# Mutating a Minibinder Against HutX

The target is HutX, a heme utilization carrier protein from Chrysiogenaceae.

Target sequence: MTSVPETLQDEIRAIVEKNPSIMLSQLAREHGLEEGQIMPLLSPDMAVAVPADHFMDLWKEISQWKRITFIVVNEGMVVEVKGTLPQGSSGHGMFNLHEADNPLGGHIFIGKLGSIWLLSKPHFGVESHSVHFFTRENKPMFAVYVGRDPETRQLLEEVKNHFLTLKAKYGDHS

Starting binder sequence: MKKSLEELQEEAVELFKKIFKELGFDVHDEFGWQFIYYLQTGLTMEQALEQLKKDFEKYKRKAK

Structure prediction before any mutation:
Amino acid sequence: MTSVPETLQDEIRAIVEKNPSIMLSQLAREHGLEEGQIMPLLSPDMAVAVPADHFMDLWKEISQWKRITFIVVNEGMVVEVKGTLPQGSSGHGMFNLHEADNPLGGHIFIGKLGSIWLLSKPHFGVESHSVHFFTRENKPMFAVYVGRDPETRQLLEEVKNHFLTLKAKYGDHS
Amino acid sequence: MKKSLEELQEEAVELFKKIFKELGFDVHDEFGWQFIYYLQTGLTMEQALEQLKKDFEKYKRKAK
Repeated sequence: MTSVPETLQDEIRAIVEKNPSIMLSQLAREHGLEEGQIMPLLSPDMAVAVPADHFMDLWKEISQWKRITFIVVNEGMVVEVKGTLPQGSSGHGMFNLHEADNPLGGHIFIGKLGSIWLLSKPHFGVESHSVHFFTRENKPMFAVYVGRDPETRQLLEEVKNHFLTLKAKYGDHS
Repeated sequence: MKKSLEELQEEAVELFKKIFKELGFDVHDEFGWQFIYYLQTGLTMEQALEQLKKDFEKYKRKAK
């Protein structure tokens, strides 16, 4: 992990505490950091680490969620897929998304995976819970957000509760 | 006359909460990413918020 000076760490912690809705990507950019370097600086109530070698166990759990939004952000686009997280299989440093009747497919280079974070942080002022995946260089790969009911606009309670259970499970060692 | 960064951040949160309440999550998400895009293209936070407020009013008239 690239070391972040203590004074910068304290500054980042103070900024996020004061403004919980601040976009972490923008905060990272403004301070010359990668987004994955900010995650360990967030409070334990906000962010909890999952060991990268637990990827398969975690995927098995979150693929049970009835509704999620799968998000990929790069320089030129934001791709959002609403539905369920598909099953997949590993081989040769990849995790391949192969589930009949699931429109979300693709290939995840899990050989590059460095960290996983369970994040409870407002998204533009609105309650949000998400799972974030970063390369070993702390760059964002993709994220999985707890879904909402399109009619009530509420987070799906069953999914939110499972997310919070995962946070408690992985947060015990802190 | 000039608003502080803190005042602008509070304005942003209140605007996005209003968009969520009036137009729902999908439109809220769209406006959130529009805000990020404006900042990436070089607008200040104040300029981006001013433009978002215009966009929001325009959207509401179109949606009737």

All structures and binding outcomes here are computer predictions, not measurements, and only experiments could confirm them.

## Candidate 1: G24F and F25E

The mutations were G24F, in the loop between the binder's first two helices, and F25E, at the start of helix 2. Predicted binding was unchanged, so the starting design remained the current lead. F25 had packed against target R148. E25 kept that contact and added a salt bridge to target K82, while F24, like G24, only grazed target R153. The acid suited the lysine, but a lost contact between binder K17 and target G125 may have offset the gain.

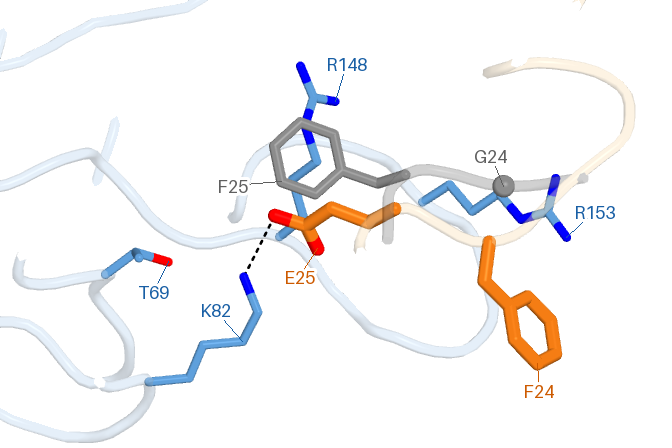
G24F and F25E near target residues K82, R148 and R153, with the old side chains gray, the new ones orange and the target's residues blue. Throughout, dashed lines are the polar contacts of just the one model drawn; a bond that most other predictions lack is treated as absent in the text.

## Candidate 2: H28F and G32S

Both mutations, H28F and G32S, were in helix 2. This candidate ranked better than the starting design and became the current lead, carrying both forward. H28 had packed on target H123, F124 and V126 and hydrogen-bonded to the backbone of F124. F28 kept the packing without the hydrogen bond. S32 gained a hydrogen bond to H123 and packed on F124, which G32 had hardly met. A nonpolar ring probably suits this partly aromatic patch, though the two changes were not separated.

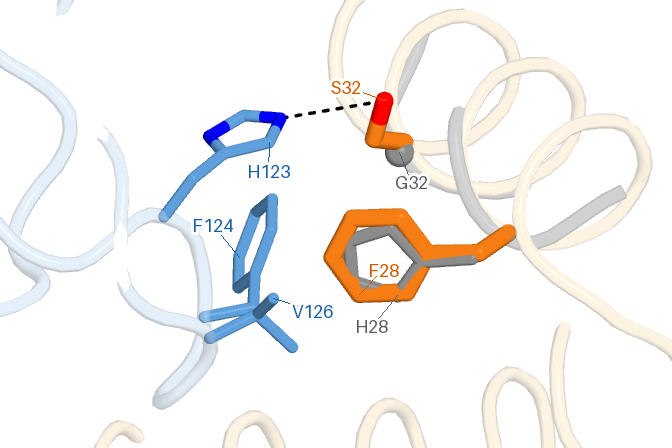
H28F and G32S beside target residues H123, F124 and V126.

## Candidate 3: V13D and Y37G

V13D was in helix 1 and Y37G in helix 2. By the score, the candidate was far superior to the current lead and replaced it, with both mutations retained. V13 had packed on target F124; D13 instead hydrogen-bonded to target N19. Y37 had made no steady contact, and G37 only brushed target V78. The whole binder also shifted, bringing L5 against target Q26, L27 and E30 while E6 and Q9 lost their packing on K18 and N19. The new pose may matter more than either side chain alone.

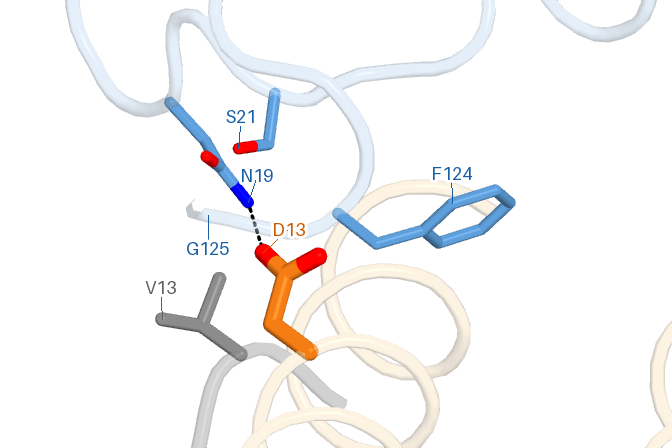
V13D near target residues N19, S21, F124 and G125.

## Candidate 4: E6R and L39V

E6R was in helix 1 and L39V in helix 2. The candidate ranked level with the current lead, which stayed in place. E6 had packed on target I15 while sitting uncomfortably near the like-charged target E30. R6 packed on target K18 instead. V39 kept L39's contact with target Q26 but lost the one with M23. Arginine removed one clash of charge but moved beside another positive residue, which may be why nothing was gained.

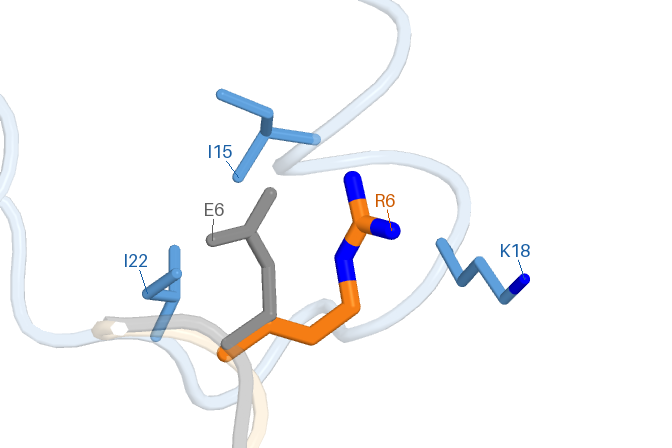
E6R near target residues I15, K18 and I22.

## Candidate 5: A12P and I36M

A12P fell within helix 1 and I36M within helix 2. Predicted binding was much weaker, and the current lead was kept. A12 had packed on target F124, and I36 on target M23 and V73. With both mutations, the model no longer placed the binder reliably, so neither new side chain can be assigned contacts. Proline fits poorly inside a helix and may have disturbed helix 1, but the effect of M36 cannot be judged separately.

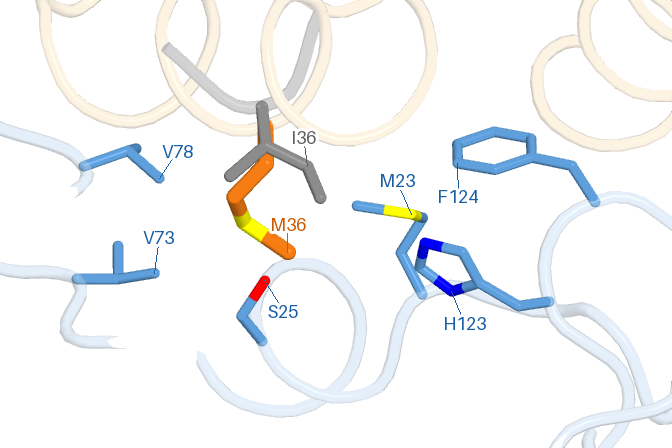
I36M near target residues M23, V73, V78 and F124.

## Candidate 6: E10K and S32D

The mutations were E10K in helix 1 and S32D in helix 2. The candidate was inferior by the score, leaving the current lead unchanged. Residue 10 only skirted target N19 before and after. D32 preserved S32's hydrogen bond to target H123 and its packing on H123 and F124, yet neighboring F28 lost its contact with H123. That loss may have contributed, but the contacts explain little of the result.

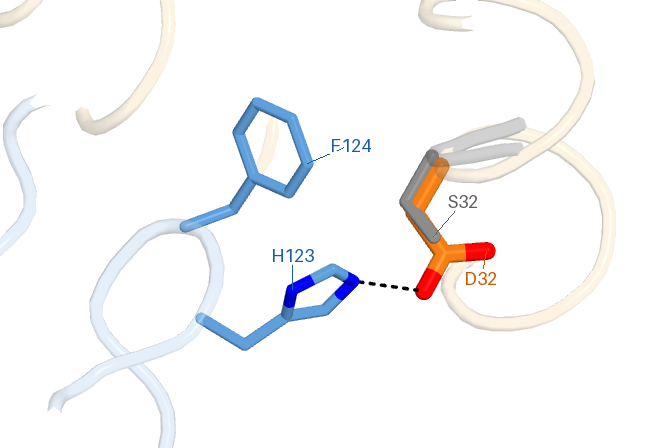
S32D beside target residues H123 and F124.

## Candidate 7: E6D and G37Y

E6D was in helix 1 and G37Y in helix 2. Predicted binding was greatly reduced, so neither mutation was kept. D6 formed a salt bridge with target K18 but gave up E6's packing on target I15. Y37 made no steady contact, where G37 had just touched V78. Elsewhere, D13 lost its hydrogen bond to target N19, and D29 lost its salt bridge to K82. The single new charge pair probably did not repay these losses.

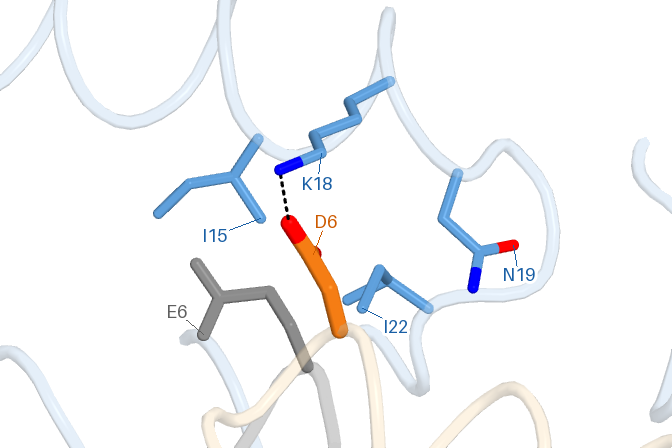
E6D near target residues I15, K18, N19 and I22.

## Candidate 8: F28Y and F35Y

Two phenylalanines in helix 2 became tyrosines: F28Y and F35Y. The result ranked worse, and the current lead held. Y28 hydrogen-bonded to the backbone of target H123 and still packed on V126, but lost F28's packing on H123 and F124. Y35 retained F35's contacts with target M23 and F124. The added polar hydroxyl at position 28 may have cost more packing than its hydrogen bond returned.

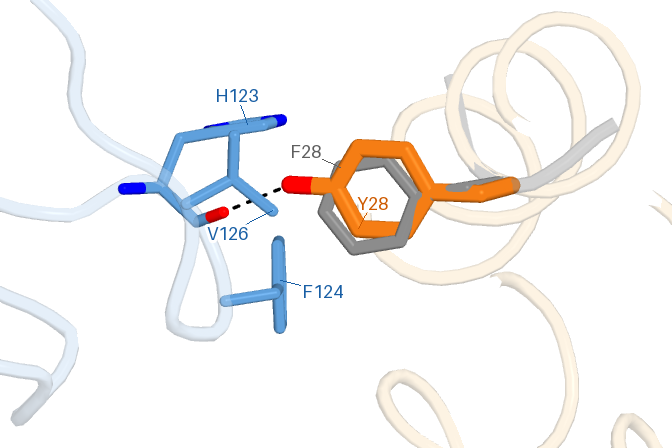
F28Y beside target residues H123, F124 and V126.

## Candidate 9: L5Y and D26Q

L5Y was near the start of helix 1, and D26Q near the start of helix 2. Predicted binding was weaker, and the current lead stayed. Y5 kept L5's packing on target I22, Q26, L27 and E30 and added a hydrogen bond to H31. D26 had packed on target R153 and formed a salt bridge with it; Q26 made no steady contact. Losing the negative charge opposite an arginine is a plausible cause, though the mutations were not tested apart.

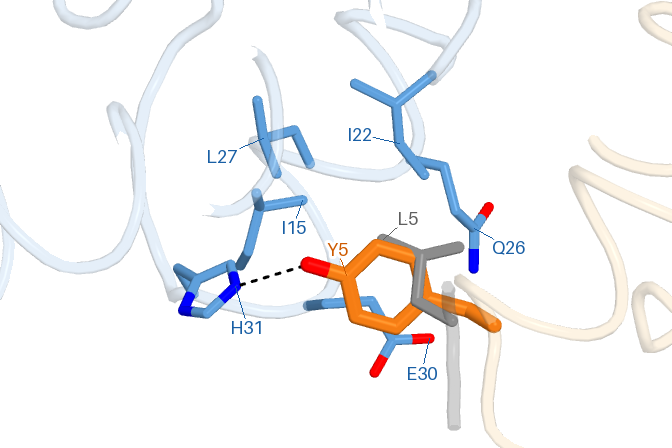
L5Y near target residues I22, Q26, L27, E30 and H31.

## Candidate 10: L5R and F35Y

L5R was in helix 1 and F35Y in helix 2. By the score, this candidate was far inferior to the current lead, which remained. R5 made a salt bridge with target E30 and packed on N19, but L5's packing on I22, Q26 and L27 disappeared. Y35 kept F124 and lost M23. Q9 also lost its contacts with target S21 and I22. A charged side chain probably suits this largely nonpolar contact poorly, even with an acid nearby.

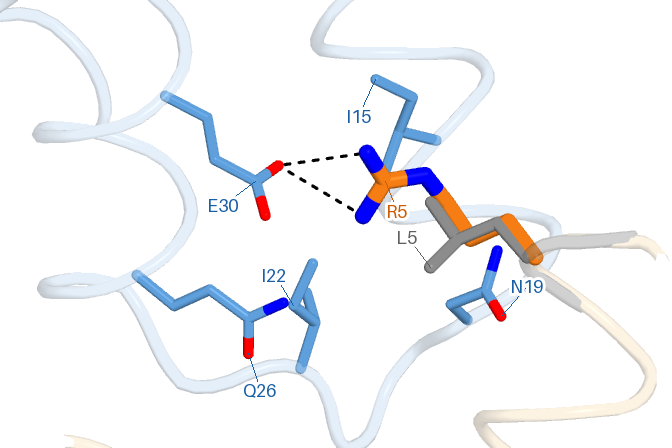
L5R near target residues N19, I22, Q26 and E30, with the old binder laid onto the new pose.

## Candidate 11: L5K and D29N

The mutations were L5K in helix 1 and D29N in helix 2. The candidate ranked far worse and was not carried forward. K5 formed a salt bridge with target E30 but lost L5's packing. D29 had faced both a like charge, target E80, and an opposite one, K82, with which it made a salt bridge. N29 hydrogen-bonded to E80 and lost that bridge. Lost packing at one site and lost charge pairing at the other may both have contributed.

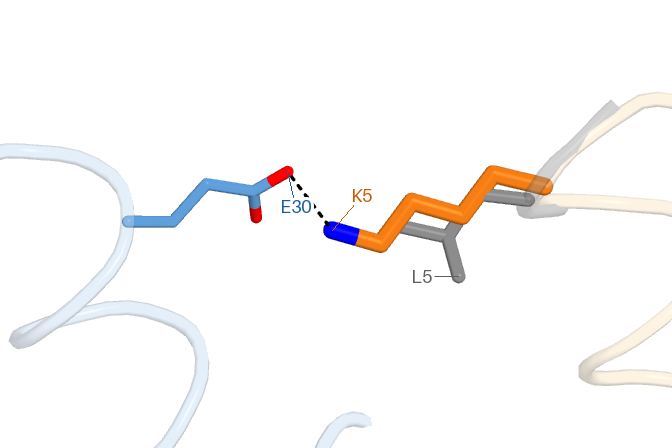
L5K near target residue E30, with the old binder laid onto the new pose.

## Candidate 12: F16L and F25Y

F16L was in helix 1 and F25Y at the start of helix 2. Predicted binding improved, and both mutations passed into the new current lead. L16 packed on target F124 just as F16 had. Y25 preserved F25's packing on R148 and R153 and added a hydrogen bond to R148. Nearby, Q9 and M45 gained contacts with target M23, and D13 with F124. Tyrosine's mix of ring and hydroxyl seems suited to the arginines, but F16L could also have helped.

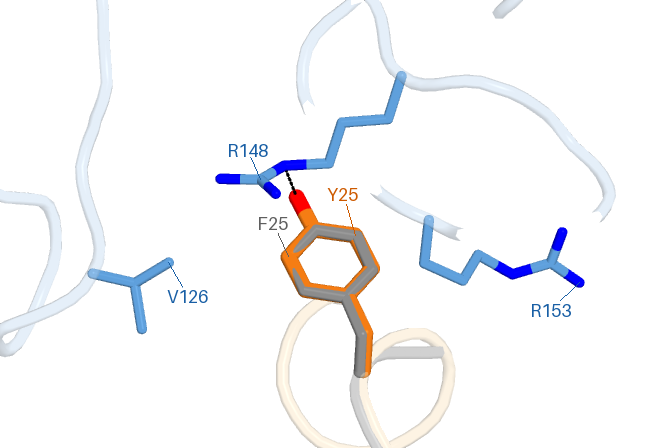
F25Y beside target residues V126, R148 and R153.

## Candidate 13: F28M and S32L

Both mutations, F28M and S32L, were in helix 2. Predicted binding was far weaker, so the current lead was retained. F28's packing on target H123, F124 and V126 vanished, with M28 finding no steady contact. L32 still packed on H123 and F124 but lost S32's hydrogen bond to H123. Methionine is nonpolar but not aromatic, which may be why it did not replace the ring.

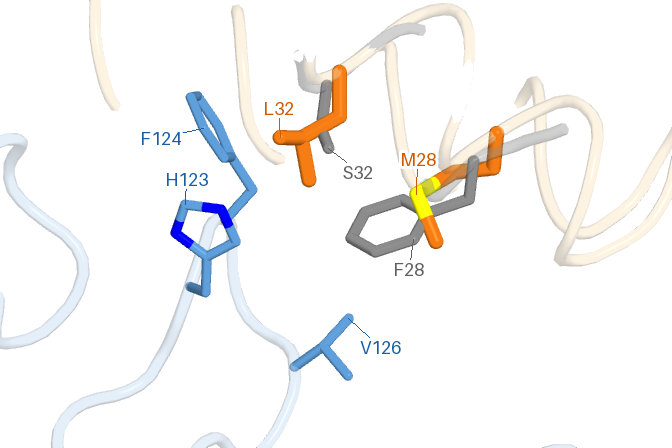
F28M and S32L beside target residues H123, F124 and V126.

## Candidate 14: D13F and I36Y

D13F was in helix 1 and I36Y in helix 2. The candidate ranked far below the current lead, and neither mutation was kept. F13 packed on target S21, M23, F124 and G125, where D13 had packed only on F124. Y36 kept I36's contacts with V73 and F124 and added M23 and V78. Yet L5 lost its packing on I22, Q26 and L27. The larger rings may have pushed helix 1 out of its better fit.

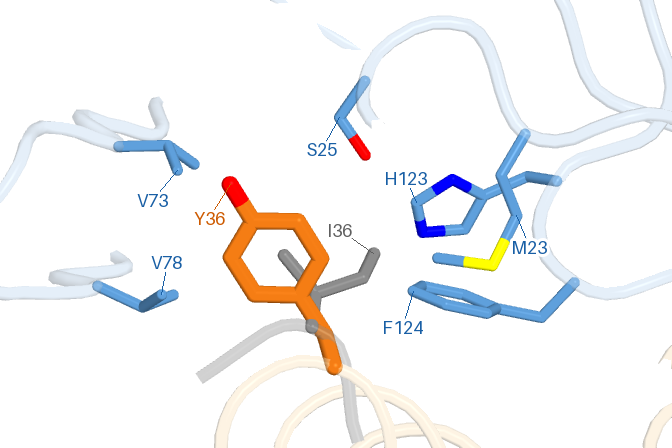
I36Y near target residues M23, V73, V78 and F124.

## Candidate 15: E6R and D26N

E6R was in helix 1 and D26N in helix 2. By the score, the candidate was inferior, and the current lead stood. R6 again exchanged target I15 for K18. N26 made no steady contact, whereas D26 had packed on R153 and formed a salt bridge with it. Losing the acid opposite this arginine is the likelier cause, since E6R had been part of an even result earlier.

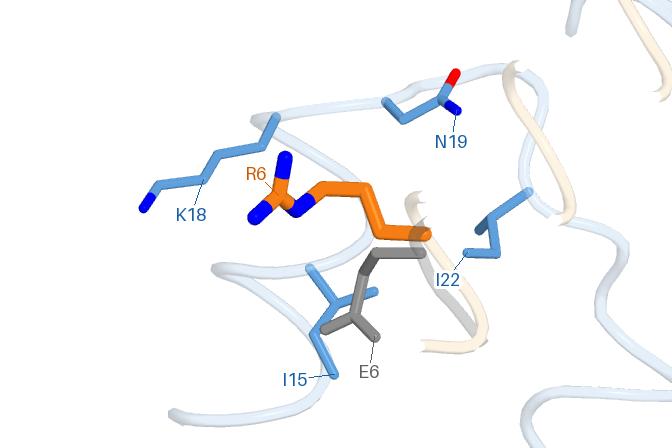
E6R near target residues I15, K18, N19 and I22.

## Candidate 16: F28D and I36A

F28D and I36A were both in helix 2. Predicted binding was reduced by a large margin, leaving the current lead in place. D28 lost all of F28's packing on target H123, F124 and V126. A36 likewise lost I36's contacts with V73 and F124. A charged group in one nonpolar contact and a much smaller one in another probably both hurt, but their shares are unknown.

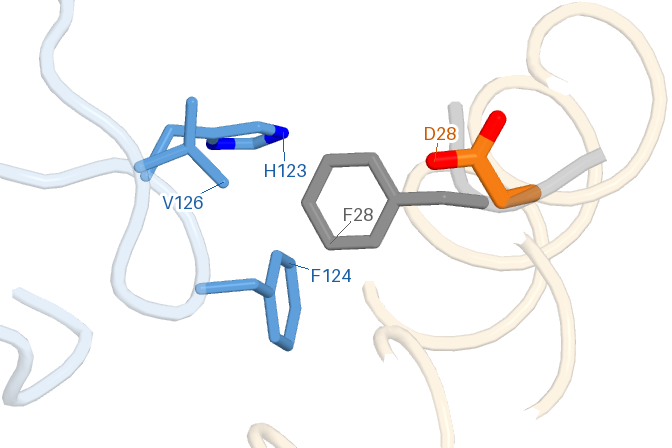
F28D beside target residues H123, F124 and V126.

## Candidate 17: E6L and Q40A

E6L was in helix 1 and Q40A in helix 2. This candidate was superior by the score and became the current lead with both mutations. L6 kept E6's packing on target I15, added K18 and no longer placed a negative charge near target E30. A40 lost Q40's packing on V73 and its hydrogen bond to the backbone of N74. Meanwhile, the backbones of G42 and L43 gained hydrogen bonds to target R29. Relief from like charge may have helped at position 6.

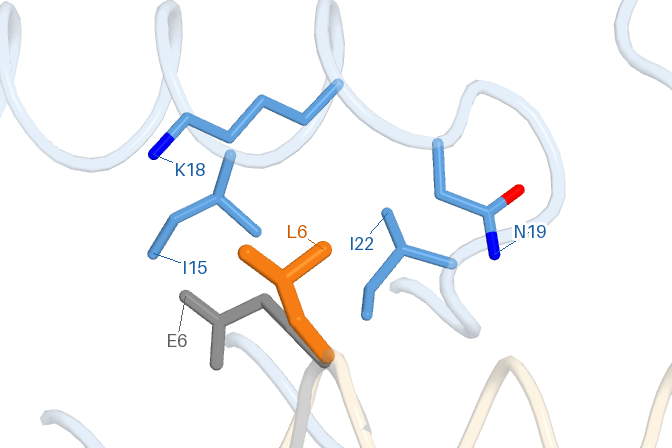
E6L near target residues I15, K18, N19 and I22.

## Candidate 18: F28A and G42I

F28A was in helix 2 and G42I in the loop after it. The candidate ranked far worse, and the current lead remained. F28 had packed on target H123, F124 and V126, and G42's backbone had hydrogen-bonded to target R29. The model gave no dependable placement for the changed binder, so the new contacts are unknown. Loss of the large ring is a plausible cause, but G42I cannot be excluded.

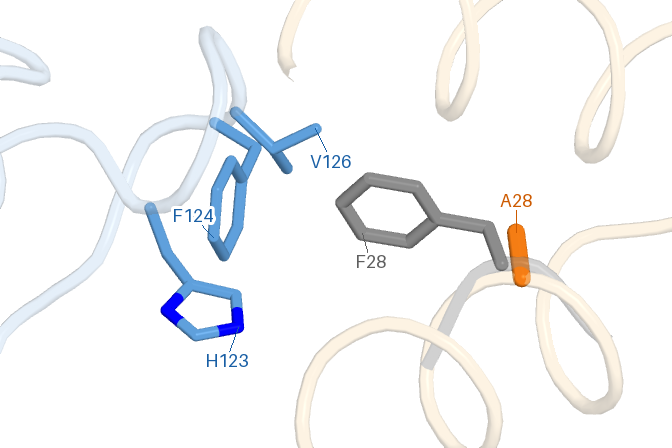
F28A beside target residues H123, F124 and V126.

## The best design

Candidate 17 ranked best overall, and far better than the starting design. It carries E6L, V13D, F16L, F25Y, H28F, G32S, Y37G and Q40A.

Final binder sequence: MKKSLLELQEEADELLKKIFKELGYDVFDEFSWQFIGYLATGLTMEQALEQLKKDFEKYKRKAK

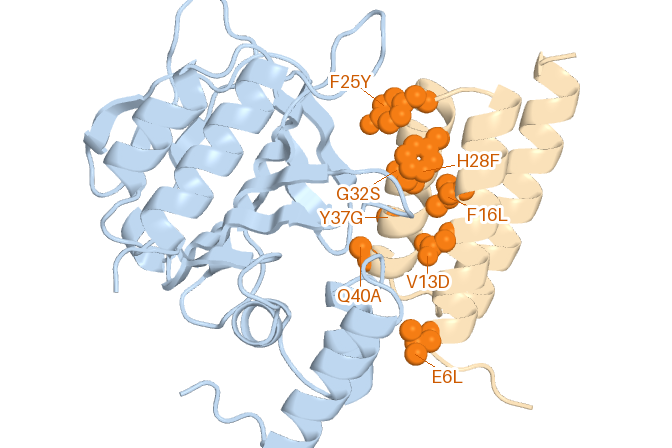
The whole final complex, with the target pale blue, the binder pale orange and the side chains that differ from the start shown as orange spheres.

## What this target wants from a binder

The predictions favor a nonpolar aromatic side chain at position 28, against target H123, F124 and V126. Phenylalanine served there, while every candidate with tyrosine, methionine, aspartate or alanine ranked worse, always alongside a second mutation. Beside it, serine at 32 is favored over aspartate or leucine, with the same caution.

In helix 1, position 5 favors leucine against I22, Q26 and L27. Arginine and lysine reached E30 but lost most of that packing, and tyrosine did not help either. Position 6 also appears to favor leucine over acids or arginine, near I15 and K18. Position 13 favors aspartate; the bulky phenylalanine came with a large loss.

At the arginines, tyrosine at 25 and aspartate at 26 look best: one packs and hydrogen-bonds, the other supplies negative charge for R153. Aspartate at 29 similarly pairs with K82. In helix 2, isoleucine at 36 is favored over methionine, tyrosine or alanine, and W33, never varied, packs broadly around V73 and V78.

The predictions advise against proline within helix 1, charge in the nonpolar contacts, and trading broad packing for one new polar bond. Because mutations came in pairs, each preference is a lead to test singly, not a settled rule.